Substitutions in a minibinder against a DOMON-like domain-containing protein

A tryptophan set in a loop is the most distinctive residue of this site on a DOMON-like domain-containing protein from Gammaproteobacteria. The site also includes a β-strand and loops bearing both acidic and basic side chains. The binder is a 64-residue minibinder. All structures, and the direction of every change in binding, come from computation and have not been checked by experiment.

Target sequence: MNLSLLPFRPVKYIEDIFCTVIVGSKGKIVSICYNIKGGIENIYWPKKMNPEHGDNELWRSTCFECFIGSSCTPEYYEYNQSPDGDSACYKFSDYRNRQSAFDRPSDYAFSLTADEYECHARIDIPSPYTLPFYLGLAVIIKDRRNELHYFGLSHPNDAPDFHLRSHQKLIVKDVI

Starting binder sequence: RMRFDIFPKNDKLMVRVFFKKGGKFVEKEVDIENKDEPEKLLKELDAAKSRSSAVIKMLRDLIL

The two are predicted to dock like this:
Amino acid sequence: MNLSLLPFRPVKYIEDIFCTVIVGSKGKIVSICYNIKGGIENIYWPKKMNPEHGDNELWRSTCFECFIGSSCTPEYYEYNQSPDGDSACYKFSDYRNRQSAFDRPSDYAFSLTADEYECHARIDIPSPYTLPFYLGLAVIIKDRRNELHYFGLSHPNDAPDFHLRSHQKLIVKDVI
Amino acid sequence: RMRFDIFPKNDKLMVRVFFKKGGKFVEKEVDIENKDEPEKLLKELDAAKSRSSAVIKMLRDLIL
């Protein structure tokens, strides 16, 4: 399944950002490939080990994001992946009500390949929910002027907000 | 053309870079968390092909 990630505000040096999504094993495994085409030289890629914040706020720099939400409750999980290999996982009891931060799940995997034209990042996540569940996808790009650019499935509001279920996709069955 | 991969290997996160050196295609692989190997790799990339600046800049951001 191919899903375009739309910029909140246009970014001239990036041609395209899109995701290829696979949901397998009756929703138990979610595999996401984030694809960035164009503008690689204008992107700031985060340095290894950010010492300034205790919970490693990865979204303050270039970051790949995935949200997996319960279809029955407002509960959801956020998975943030830095291209340098660091990850941060959070559980929420309700919209932006964070209950905990935790280490990535044991079956979580990350890899990346890049050249001067494009970057492909892959994340495999064991889903915390059985089908159906909500899937949110985002990429945050920090440029070399320290400006943040937000790419997501939709931006119907006046500010980027990836936590809202209305900005996410309901997955009802496996996806190939 | 210069490119790289980041991937897990034996409980480590690795960087593998593909580049030309003296007209020959070369592949180098280092542990991203090693204290000295990333710096040595970056110095070698600078010496081999300074005009692939985008990839070298990206790697420098990631591993230094």

In the starting model, the binder's first strand pairs with the target strand through backbone hydrogen bonds, from Phe4 to target Ala114 and from Ile6 to target Leu112. The binder's second helix lays Met58, Asp61 and Leu62 against the tryptophan, target Trp45. Each design is made from, and compared with, the best binder so far, called the reference. All substitutions are in the binder.

The first design is Leu13Tyr/Lys57Gln. Leu13, on the second strand, only grazes target Asp84 and Gly85, while Lys57, on the second helix, rests against the similarly charged target Arg144. Predicted stability is about the same, and the starting binder remains the reference. Tyr13 reaches target Gly85 and Phe110, and Gln57 stays against Arg144 without the positive charge, but binder Met58 loses contact with target Ala114. The gains may be small or offset by that loss.

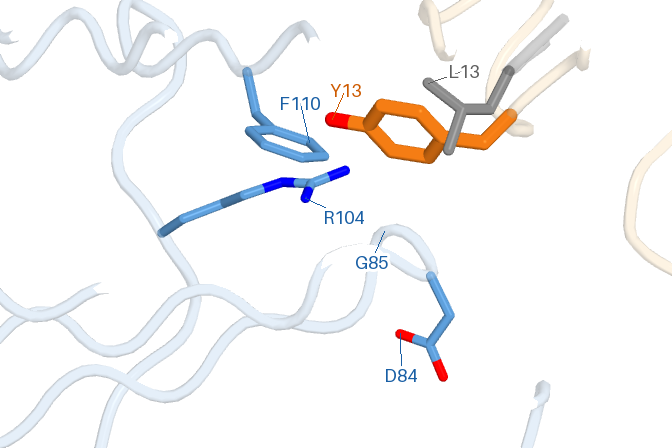
Leu13Tyr, with the old side chain in gray, the new one in orange, and target Asp84, Gly85, Arg104 and Phe110 in blue. Dashes in these pictures mark polar contacts in a single prediction; a bond that most other predictions lack is treated as absent in the text.

Arg3Glu/Glu33Asp alters a first-strand arginine that lies against target Asp115 and a loop glutamate that forms a salt bridge with target Lys48. The pair is predicted to destabilize the complex. The binder cannot be placed reliably, so its new contacts are unknown. Repulsion between Glu3 and target Asp115 is a plausible cause, although this design alone cannot separate the substitutions.

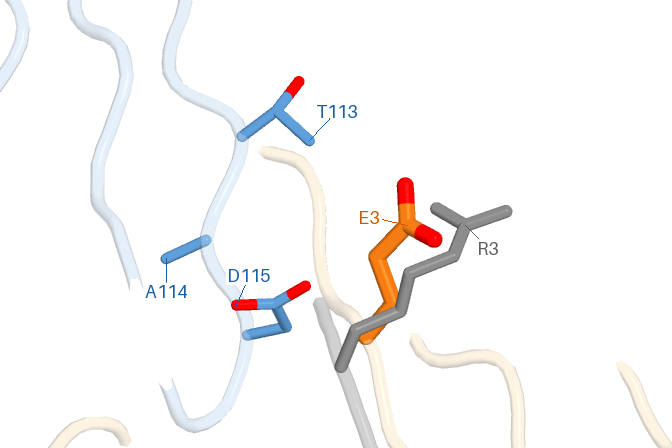
Arg3Glu beside target Thr113, Ala114 and Asp115.

Val26Met changes a third-strand residue that has no lasting contact with the target. The complex is predicted to be about as stable as before, and the substitution is not kept. Met26 likewise stays clear of the target, which probably explains the indifference, although binder Met58 again loses contact with target Ala114.

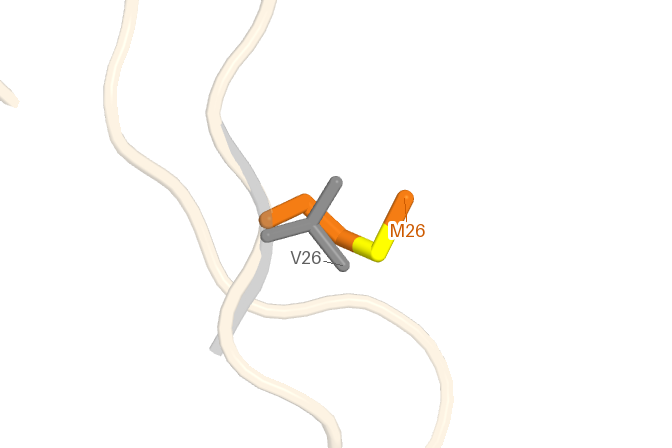
Val26Met, with no target residue near enough to draw.

Met2Arg replaces a residue near the binder's N terminus that brushes target Asp115 and Glu116. It is predicted to destabilize the complex, and the model settles on no dependable arrangement of the partners. An arginine might seem well matched to these acidic neighbours, and there are no contacts to explain why it fares poorly.

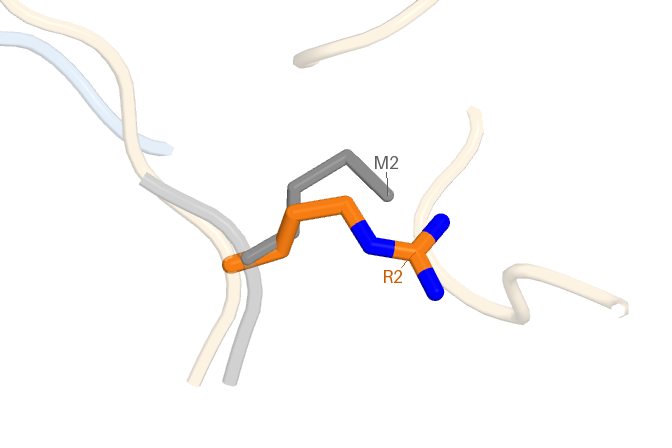
Met2Arg, with no target residue within drawing distance.

In Arg1Glu/Glu33Met, the terminal arginine being replaced leans on target Tyr117, and the glutamate pairs with target Lys48. The prediction is essentially neutral, so the reference stands. Glu1 has no steady partner, and Met33 lies against Lys48 without a salt bridge. Binder Ala54 and Asp61 also lose their contacts with target Glu41 and Tyr44, respectively. Neither original side chain appears essential.

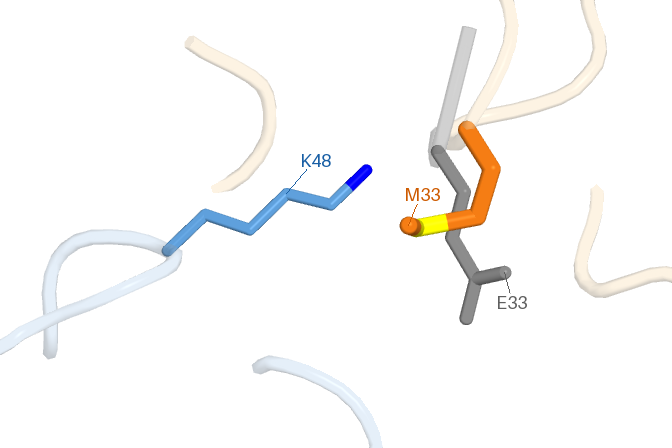
Glu33Met beside target Lys48.

Asp61Met changes a well-connected residue of the second helix. Asp61 lies against target Tyr44 and Trp45, hydrogen-bonds to the target backbone at Trp45 and Lys47, and forms a salt bridge with target Arg144. No appreciable change in stability is predicted, and Asp61 is retained. Met61 touches Tyr44 and makes backbone hydrogen bonds to target Lys47 and Lys48, while binder Lys57 no longer rests on Arg144. The extended backbone bonding may compensate for the lost side-chain interactions.

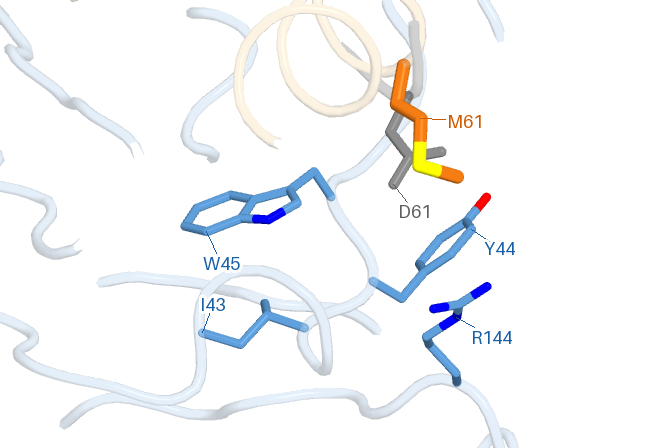
Asp61Met among target Ile43, Tyr44, Trp45 and Arg144.

Arg1Lys exchanges the arginine lying on target Tyr117 for another basic residue. Predicted stability hardly moves, and the reference is unchanged. Lys1 makes no persistent target contact, and binder Lys57 is no longer close to the charge of target Arg144. As with Glu1, the Tyr117 contact seems dispensable.

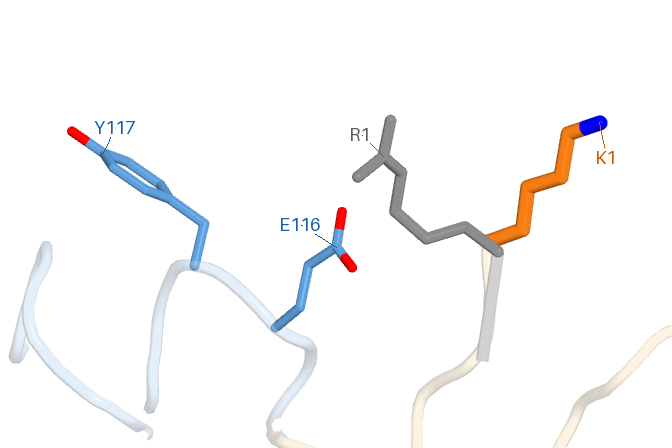
Arg1Lys near target Glu116 and Tyr117.

Phe7Asp/Lys57Met replaces a first-strand phenylalanine that skims target Ser111 and the lysine next to target Arg144. Together they are predicted to destabilize the complex, and no reliable binding geometry emerges. Aspartate is generally a poor strand former and might disturb the pairing strand, but an effect of Met57 cannot be excluded.

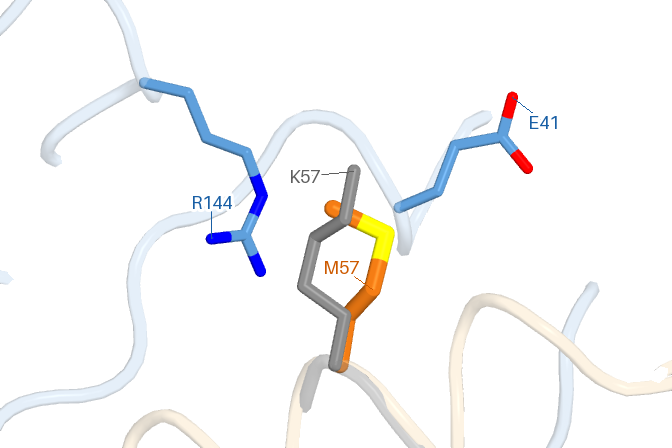
Lys57Met near target Glu41 and Arg144.

Ile63Phe enlarges a residue late in the second helix that makes no sustained contact with the target. This design is predicted to stabilize the complex and becomes the reference. Phe63 does not engage the target either. Binder Val55 and Met58 lose contact with target Glu116 and Ala114, respectively, and the charges of binder Lys57 and target Arg144 are no longer close. The contacts do not readily explain the gain; the ring might alter how the helix sits within the binder.

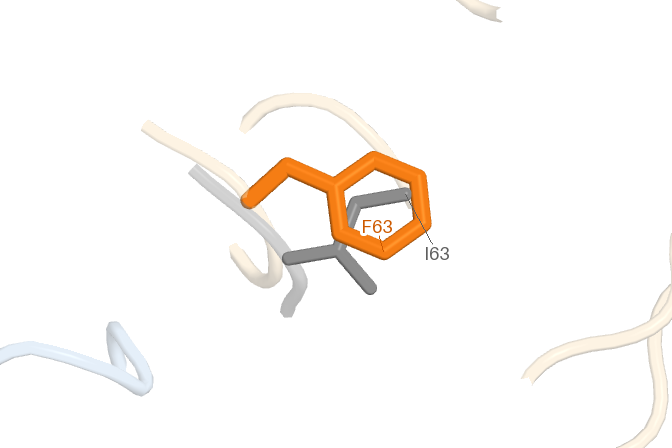
Ile63Phe, with no target residue close enough to show.

Met58Tyr changes a helix residue that, in the new reference, nestles against target Ile40 and Trp45. The substitution is predicted to destabilize the complex. Tyr58 keeps only the Trp45 contact, binder Asp61 loses its hydrogen bond to the Trp45 backbone, and binder Leu62 comes away from the same tryptophan. A rigid ring probably fits less well than flexible methionine and displaces the adjoining turn of helix.

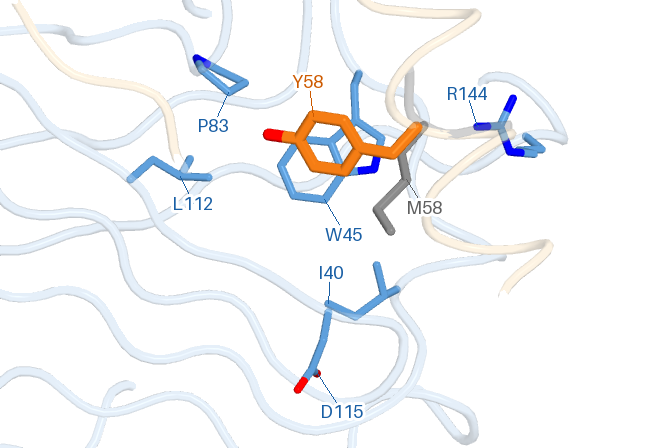
Met58Tyr among target residues including Ile40, Trp45, Pro83 and Leu112.

Glu33Asp, on its own, shortens the loop side chain that both touches target Lys48 and pairs with its charge. The predicted effect is negligible, and Glu33 stays. Asp33 preserves both interactions, while binder Lys57 again approaches the charge of target Arg144. This tolerance suggests that Arg3Glu was the harmful half of the earlier pair, although the reference has since changed.

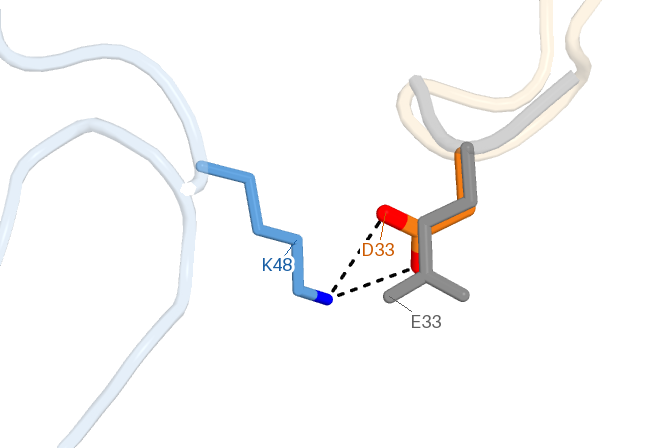
Glu33Asp beside target Lys48.

Pro8Glu/Leu13Met alters two marginal contacts: Pro8, on the first strand, grazes target Phe110, and Leu13 grazes target Asp84 and Gly85. The combination is predicted to stabilize the complex, and both substitutions join Phe63 in the reference. Glu8 forms a salt bridge with target Arg104, and Met13 settles against target Gly85 and Phe110. Tyr13 reached the same residues earlier without a net gain, which hints that position 8 matters, but neither substitution is tested alone.

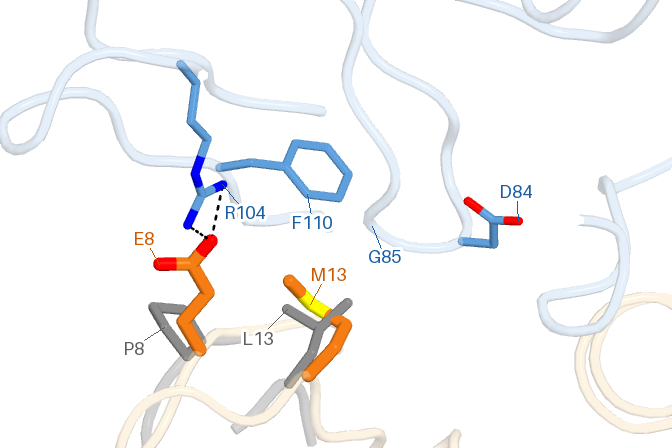
Pro8Glu and Leu13Met with target Asp84, Gly85, Arg104 and Phe110.

Lys57Tyr/Asp61Lys changes both helix residues that meet target Arg144, the lysine lying beside it and the aspartate that pairs with it while also contacting target Tyr44 and Trp45. This design is predicted to destabilize the complex. Tyr57 still touches Arg144, Lys61 still lies on Tyr44 and Trp45, and binder Arg1 gains contact with target Tyr117, but the salt bridge and the hydrogen bond to the Trp45 backbone are gone. Since Met61 gave up those bonds without penalty, the likelier cause is a positive charge at position 61 near Arg144, or the tyrosine at 57.

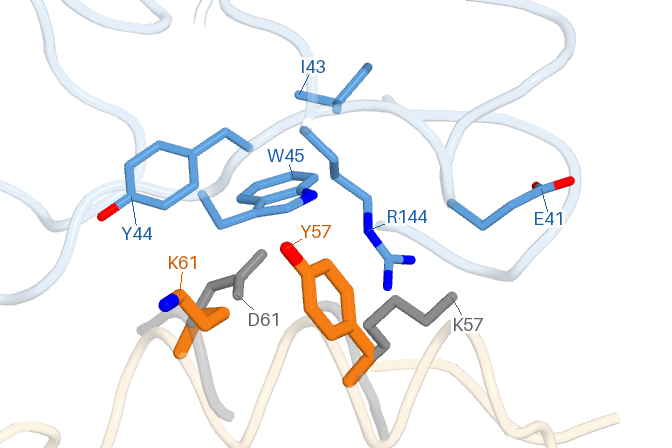
Lys57Tyr and Asp61Lys with target Glu41, Ile43, Tyr44, Trp45 and Arg144.

Phe4Ala removes a first-strand ring that lies against target Leu112 and Ala114, at a position with backbone hydrogen bonds to target Thr113 and Ala114. The truncation is predicted to stabilize the complex and is carried into the reference. Ala4 keeps only the backbone bond to Ala114. In the binder's helix, Ala54 gains contact with target Ile40 and a backbone hydrogen bond to target Glu116, and Met58 trades Ile40 for Ala114. Removing the ring may let the helix seat more snugly beside the paired strands.

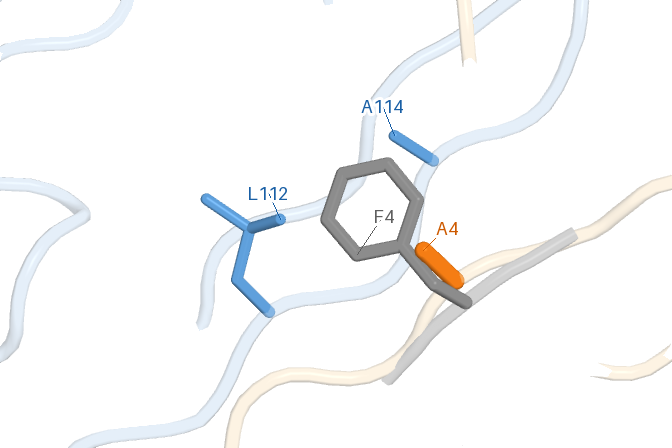
Phe4Ala beside target Leu112 and Ala114.

Arg3Val/Ala54Asp replaces the arginine on target Asp115 and the helix alanine now tucked against target Ile40, Glu41 and Glu116. The pair is predicted to destabilize the complex severely. Val3 only skims target Thr113, Ala114 and Asp115. Asp54 still meets Ile40 and Glu41 but loses Glu116 and brings its negative charge close to Glu41. Removing a positive charge and adding a negative one probably both suit this acidic surface poorly, though their shares are unresolved.

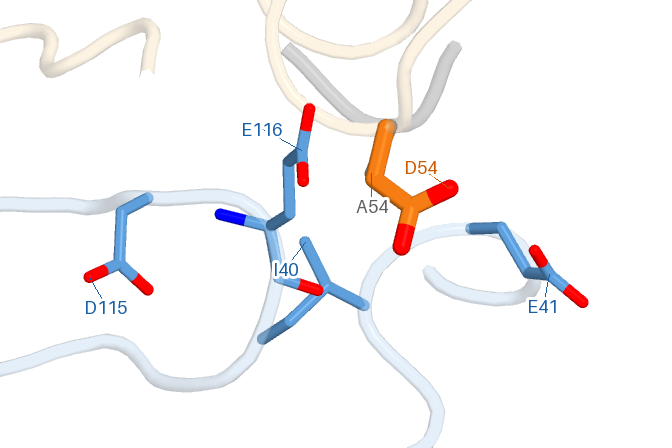
Ala54Asp among target Ile40, Glu41, Asp115 and Glu116.

Met2Gly/Leu64Glu modifies both ends of the binder. Met2 lightly touches target Ala114, Asp115 and Glu116, and Leu64 makes a backbone hydrogen bond to target Lys47. These substitutions are predicted to destabilize the complex. Glu64 keeps the hydrogen bond and Gly2 loses only the faint Ala114 contact, so the contacts explain little. Glycine might loosen the entry to the pairing strand.

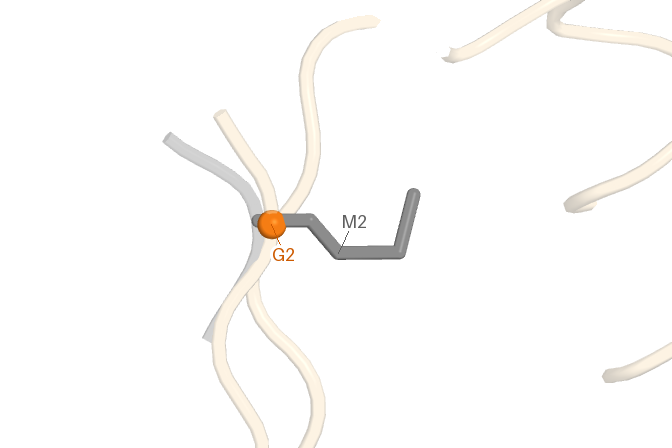
Met2Gly, with no target residue near enough to include.

Met2Pro changes only that methionine, with its glancing contacts from target Ala114 to Glu116. It too is predicted to destabilize the complex. Like glycine, Pro2 brushes just Asp115 and Glu116. Designs carrying a charged, a flexible and a rigid residue here all fare worse, suggesting a preference for methionine that its sparse contacts do not account for.

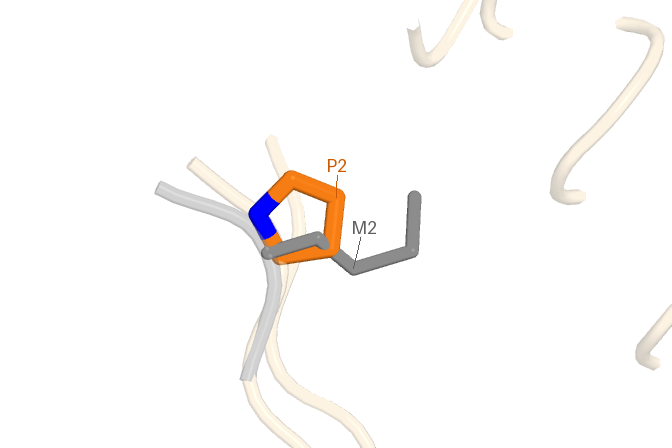
Met2Pro, with no target residue in drawing range.

Glu33Asp is made again in the current reference, where Glu33 still rests on target Lys48 and forms a salt bridge with it. The complex is predicted to be neither stabilized nor destabilized appreciably, and glutamate is retained. Asp33 loses the close packing but keeps the salt bridge, consistent with a forgiving loop position.

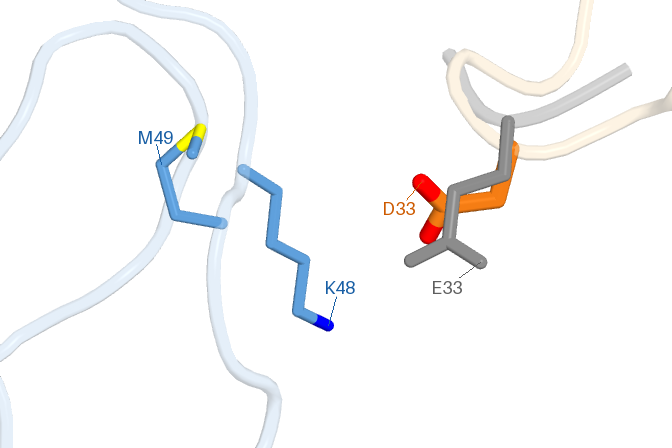
Glu33Asp near target Lys48 and Met49.

The best design overall is Phe4Ala/Pro8Glu/Leu13Met/Ile63Phe. Together these substitutions are predicted to stabilize the complex greatly relative to the starting binder, and the interface is modelled with confidence.

Final binder sequence: RMRADIFEKNDKMMVRVFFKKGGKFVEKEVDIENKDEPEKLLKELDAAKSRSSAVIKMLRDLFL

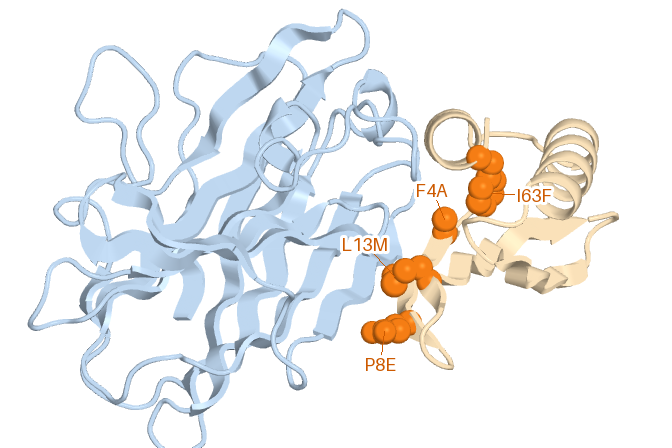
The whole final complex, with the target in pale blue, the binder in pale orange and the side chains that differ from the start as orange spheres.

The predictions favor a binder that pairs a strand with target Leu112 to Ala114 and lays a helix over target Trp45. Along the binder's strand, they favor arginine at 3 beside target Asp115 and a small residue at 4, with Asp5 hydrogen-bonding to target Thr113 and hydrophobic Ile6 on Leu112, although positions 5 and 6 are never varied. Glutamate at 8, facing target Arg104, is favored together with methionine at 13, facing target Gly85 and Phe110. On the helix, the preferred arrangement has small, uncharged Ala54 near target Glu41, flexible Met58 and aliphatic Leu62 on Trp45, and aspartate or neutral methionine at 61. Binder Met2 and Phe63 are also favored despite making little or no direct contact, whereas positions 1, 26 and 33 appear tolerant. The predictions disfavor tyrosine at 58, a bulky ring at 4 and the replacements tried for Met2. Less certainly, because the evidence comes from paired substitutions, they also disfavor losing Arg3, placing aspartate at 7 or 54, and putting a positive charge at 61.